# Shaping a minibinder against a SnoaL-like protein

Let's begin with a methionine. It sits on a target helix, offering a flexible, oily side chain at a site that also includes strands rich in serine, threonine and asparagine. Our target is a SnoaL-like domain-containing protein from Bacillales, and our minibinder has 64 residues in three helices.

The target sequence: MVSKEIRDIIENYLEAYNSFETERMVELLDSDIKFRNISNGETTTETRGIQAFRELAEQSSTMFSSRRQTITDYSVINDKVEVGIDYEGILAVDFPNGLKSGDKLQLKGKTTFKINEGKISLIEDYS

The starting binder: SKYLLAVLWPFLVHMEREEAMEVLEELKQWVLEEADDPEEVEREFEEYREALRRAFDAKERAQQ

The predicted pose of the binder on its target:
Amino acid sequence: MVSKEIRDIIENYLEAYNSFETERMVELLDSDIKFRNISNGETTTETRGIQAFRELAEQSSTMFSSRRQTITDYSVINDKVEVGIDYEGILAVDFPNGLKSGDKLQLKGKTTFKINEGKISLIEDYS
Amino acid sequence: SKYLLAVLWPFLVHMEREEAMEVLEELKQWVLEEADDPEEVEREFEEYREALRRAFDAKERAQQ
């Protein structure tokens, strides 16, 4: 069972994400935050520290006109919290081919969080 | 920007293989327009193509 304190931190982070409030997301992070995208066991992107995370989050926020991560479940794996996520977003930008503004993107994934002393120290998005 | 692919990667792996590869190629062309070192961009995107191919191969094995 995940503690209420930890659930509150994760839920506040996702609410800030859903509301396009990048600085509220950043306020929940440890100063040495690590973020990773992981696909089929491989890390495809990694950032370290608040500045790099903010840049990534700002790029993400400009790509979508609406976005939402909805929690589907929690579990504990060692010292991390794994969160099931239903993701949807409406793209705000055009690419030359394939993707267009207004296109709906959806996926089901998992995100793991590590919390140290009330701050998020690791985020890993699995897809 | 340098985080564009990172933002889109989760969505690419959930598209159809051919569509995802086409989007990746378009992203490469977009990055090349502003590149200081186009040969490095070509190398990086070849690595991304291989990673994307591996992801799709793994999904197909898991669906057997």

That methionine is target M63, and L4, V7 and L8 of the binder's first helix gather around it. Every structure and binding change we discuss is computed, with nothing measured at the bench. Each mutant is built on, and compared with, the best design so far, which we call the reference.

## 1. Y3K

Our first mutant, Y3K, is predicted to bind worse. Binder Y3, in helix 1, rests against target T47, E55, L56 and Q59, whereas the lysine version cannot be placed reliably. A broad ring probably covers this patch better than a thin, charged chain.

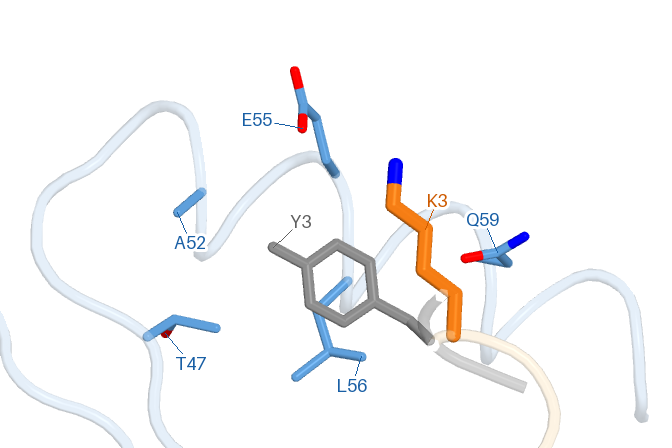
Y3K beside target T47, E55, L56 and Q59, with the old side chain gray, the new one orange and target residues blue. The close-ups each come from a single predicted structure, whose polar contacts are dashed; a bond that most other predictions lack is treated as absent in the text.

## 2. M15L

M15L ranks about the same, so we keep methionine. From a binder loop, M15 touches target L99, while leucine finds no lasting partner. That contact seems to matter little.

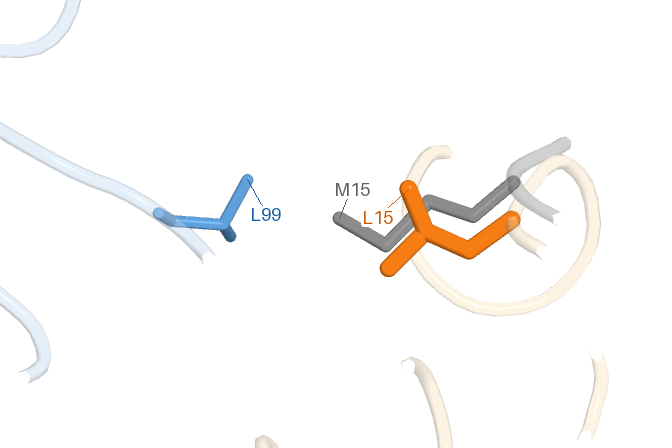
M15L near target L99.

## 3. V23D

With V23D, we expect a weaker binder. The valine in helix 2 leans on target L99, and with aspartate the pose becomes uncertain. A charge is plausibly costly beside that hydrophobic side chain.

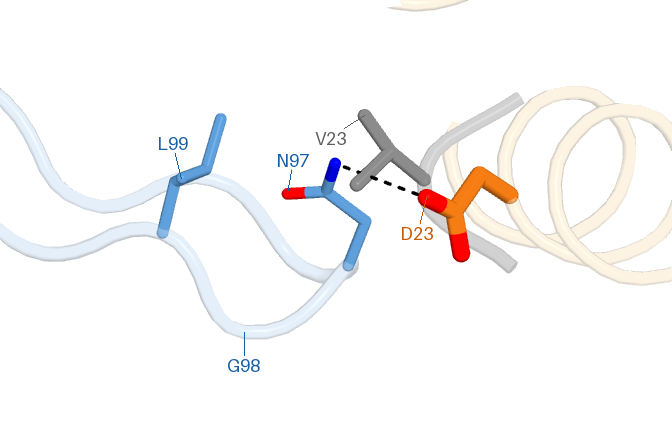
V23D with target N97, G98 and L99.

## 4. A6Y

A6Y is inferior by the score. Binder A6, in helix 1, sits against target T45 and hydrogen-bonds through its backbone to target N37. No dependable complex emerges with tyrosine, which may be too large for so close an approach.

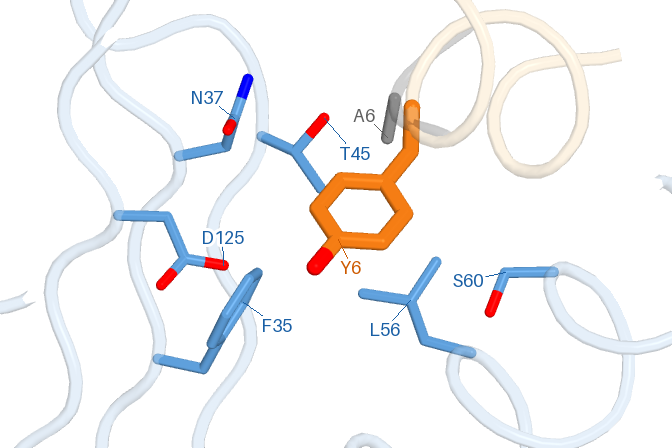
A6Y among target F35, N37, T45 and L56.

## 5. Y3F/W9F

The pair Y3F/W9F ranks worse. In helix 1, it removes the hydroxyl of Y3, near target E55, and the ring NH of W9, a residue that hydrogen-bonds to target S39. Lost polar groups could explain this, but the new pose is uncertain and we cannot separate the substitutions.

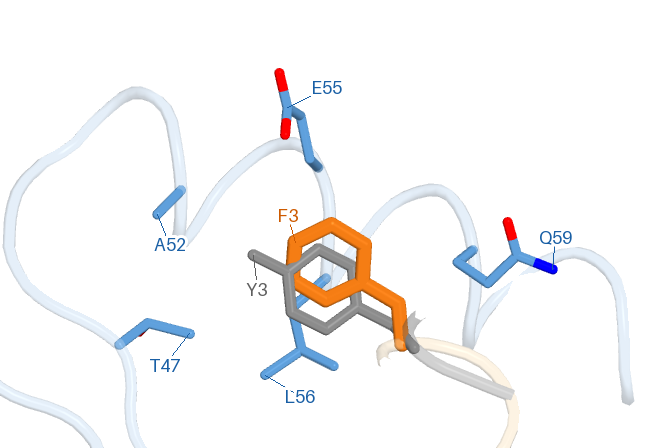
Y3F beside target T47, E55, L56 and Q59.

## 6. W30M

W30M is predicted to strengthen binding, and it becomes our reference. Both side chains reach from helix 2 to target F95. Flexible methionine may fit more comfortably, though the contacts alone don't explain the gain.

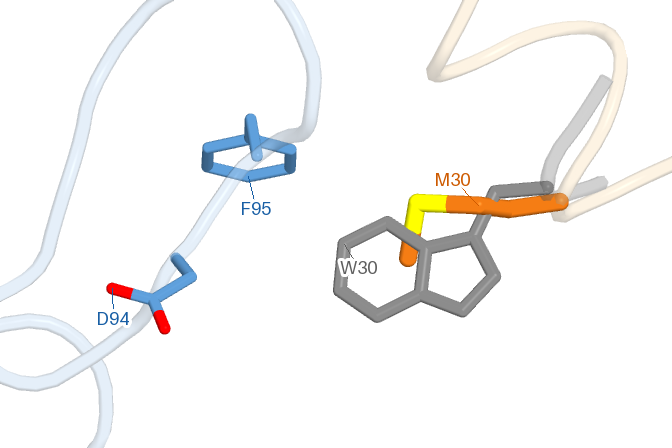
W30M next to target D94 and F95.

## 7. Y3Q/P10L

Y3Q/P10L ranks far worse. Helix 1 loses its tyrosine ring, and leucine replaces a proline that only grazes target N37, L107 and S127. Either the missing ring or a reshaped helix could be responsible, and we have no trustworthy structure to consult.

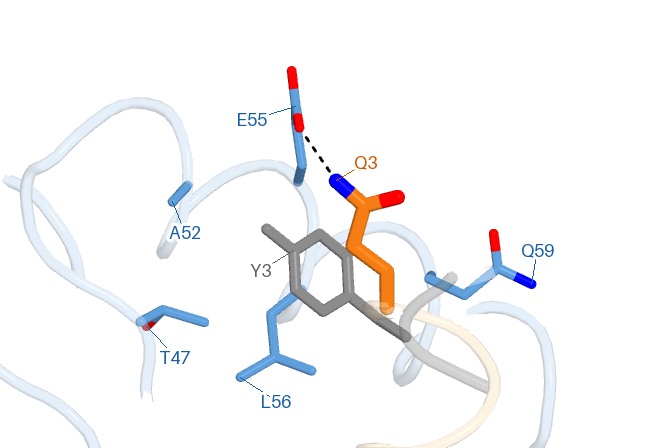
Y3Q with target T47, E55, L56 and Q59.

## 8. A6T

A6T is predicted to weaken binding, so alanine stays. The substitution puts a branched side chain beside target N37 and T45, and the binder's placement becomes unclear. Perhaps threonine is awkward to accommodate in this reference.

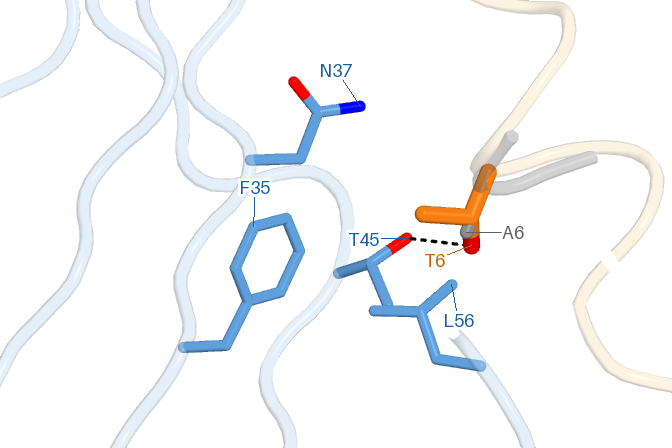
A6T among target F35, N37, T45 and L56.

## 9. A58I

In helix 3, A58I is inferior by the score. The alanine just brushes target N40, and the isoleucine mutant has no well-defined pose. Extra hydrophobic bulk may be unwelcome by this polar loop.

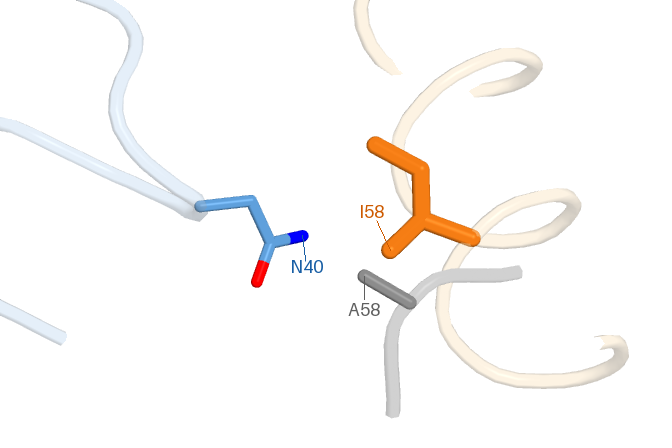
A58I near target N40.

## 10. W9N

W9N is expected to be a far stronger binder, and we carry it forward with W30M. Tryptophan lies against target S39 and T44 and hydrogen-bonds to S39. Asparagine bonds to both and also touches target N37, suggesting that a compact amide suits these polar strands.

Other contacts shift too. Binder V13, V23 and L27 pick up target S39, N97 and P96, respectively. Binder S1 loses a hydrogen bond to target Q59, while binder M15 and M30 let go of target L99 and F95.

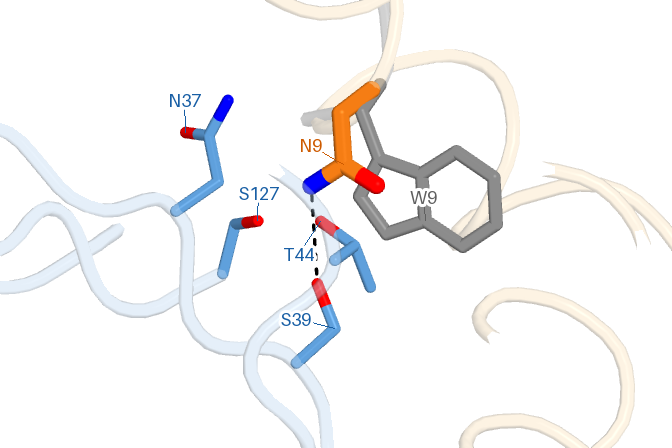
W9N with target N37, S39 and T44.

## 11. A51M

For A51M, the prediction is far worse binding. Binder A51, in helix 3, nestles against target T44, and methionine leaves the complex poorly determined. There is probably little room for a long side chain here.

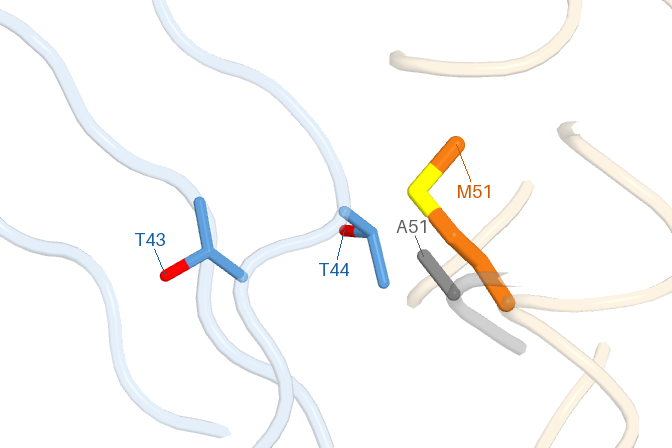
A51M beside target T43 and T44.

## 12. E22T/K59N

Together, E22T/K59N rank worse. Binder position 22, in helix 2, has no stable target contact in either the reference or the mutant, and position 59, in helix 3, touches target N40 in both. The contacts offer no explanation, and neither substitution can be singled out.

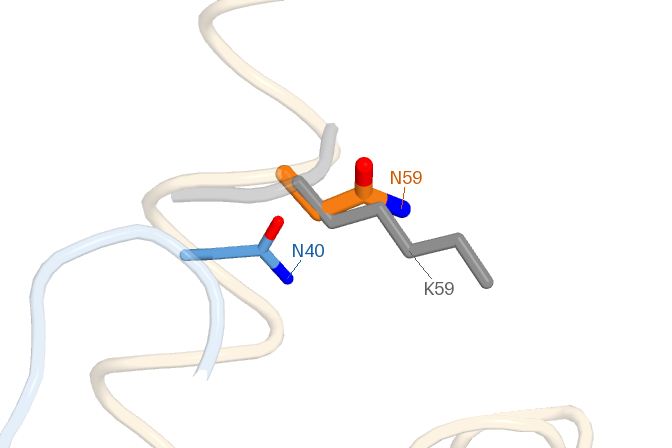
K59N next to target N40.

## 13. F11L

F11L leaves predicted binding about level, and the reference keeps phenylalanine. Its ring extends from helix 1 to target F64, Y87, L105 and L107. Leucine retains only L105 but adds target F95, while binder L4 gains target Q59. This hydrophobic region apparently accepts either shape.

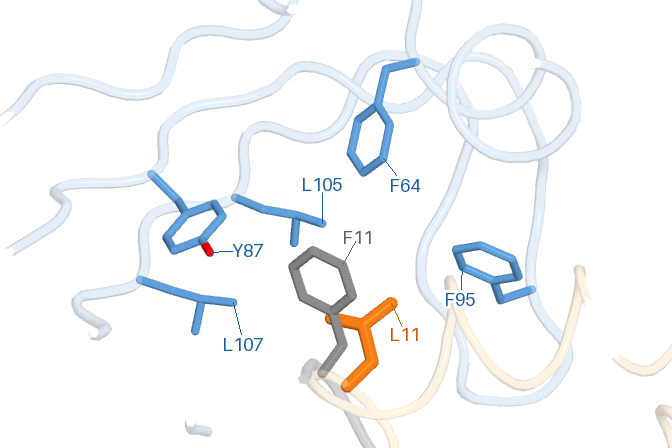
F11L among target F64, Y87, F95, L105 and L107.

## 14. L4A

L4A is far inferior by the score. Like leucine, alanine at this helix 1 position touches target M63. It also meets target Q59, which regains its hydrogen bond to binder S1. But look along the helix: binder N9 loses its contact with target N37 and its bonds to S39 and T44. Leucine's bulk may help seat the whole helix.

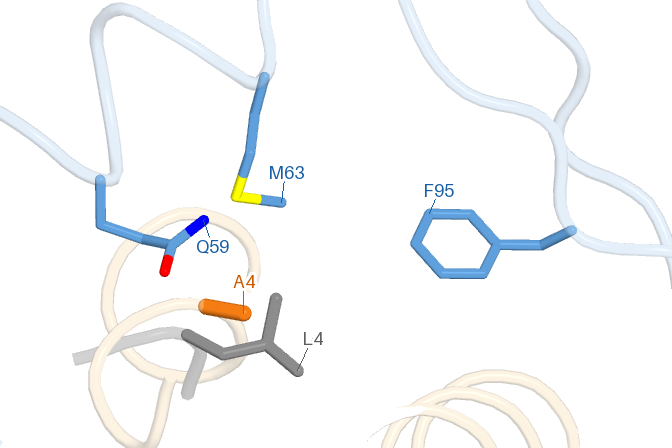
L4A with target Q59, M63 and F95.

## 15. A6T/V13S

A6T/V13S is predicted to bind better, and both substitutions enter the reference. Binder T6 keeps alanine's contacts, reaches target F35 and L56, and adds a hydrogen bond to target T45. Farther along helix 1, S13 hydrogen-bonds to target S39, which valine merely touches. Binder A55 gives up a backbone bond to target N40.

Remember that A6T alone ranks worse in a binder that still carries W9. Threonine may need N9 or S13 alongside it, or serine may supply the gain. We cannot tell which.

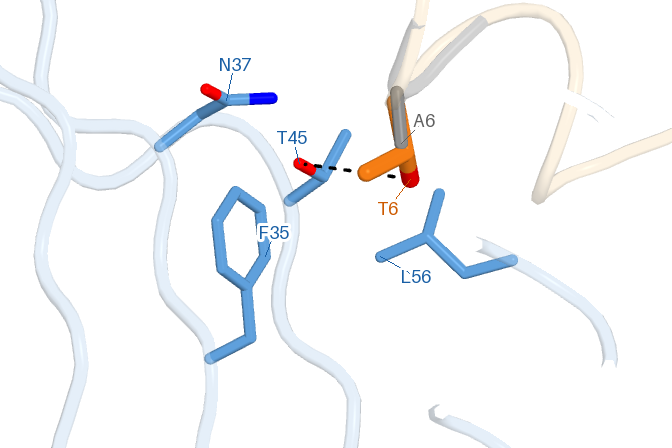
A6T beside target F35, N37, T45 and L56.

## 16. L4P

With L4P, we expect a far weaker binder. Proline touches target Q59 instead of M63, and binder Y3 loses target T47 and E55, including a hydrogen bond to E55. New contacts from binder K2, P10 and F11 to target Q59, L107 and Q106, respectively, do not compensate. As with alanine, losing leucine seems to shift the helix, and proline may also distort it.

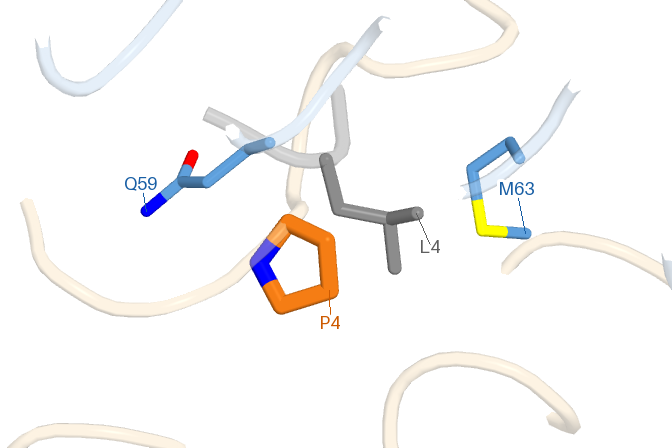
L4P near target Q59 and M63.

## What this target wants

Our best design carries A6T/W9N/V13S/W30M. It ranks far better than the start, and its interface is predicted with confidence.

Its sequence: SKYLLTVLNPFLSHMEREEAMEVLEELKQMVLEEADDPEEVEREFEEYREALRRAFDAKERAQQ

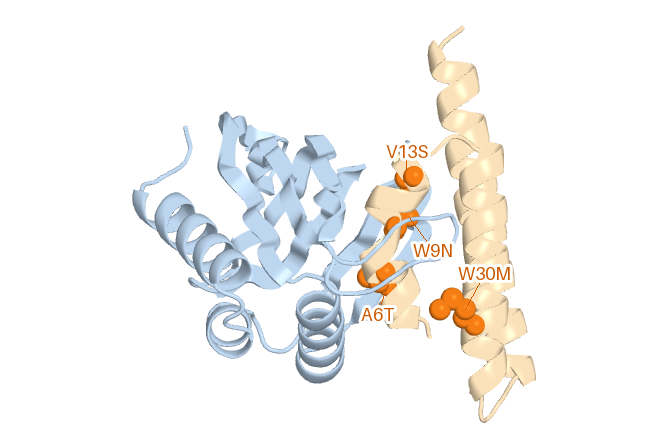
The final complex, with the target pale blue, the binder pale orange and side chains that differ from the start as orange spheres.

The predictions favor a first helix with two kinds of chemistry. For packing, they favor tyrosine at binder position 3 against the target helix, and leucine at 4, joining V7 and L8 around target M63. At position 11, phenylalanine or leucine serves near target L105. Toward the target's polar strands, they favor compact hydrogen-bonding side chains: most clearly asparagine at 9 and, with that in place, threonine at 6 together with serine at 13.

The other helices lend support. Along the target loop from F95 to L99, the predictions prefer methionine to tryptophan at binder position 30, and valine to aspartate at 23. In helix 3, they favor alanine at 51 and 58, on either side of binder R54 and its salt bridge to target E42. They argue against adding bulk at those alanines, putting a large ring at 6, removing the ring at 3, or trading the leucine at 4 for alanine or proline.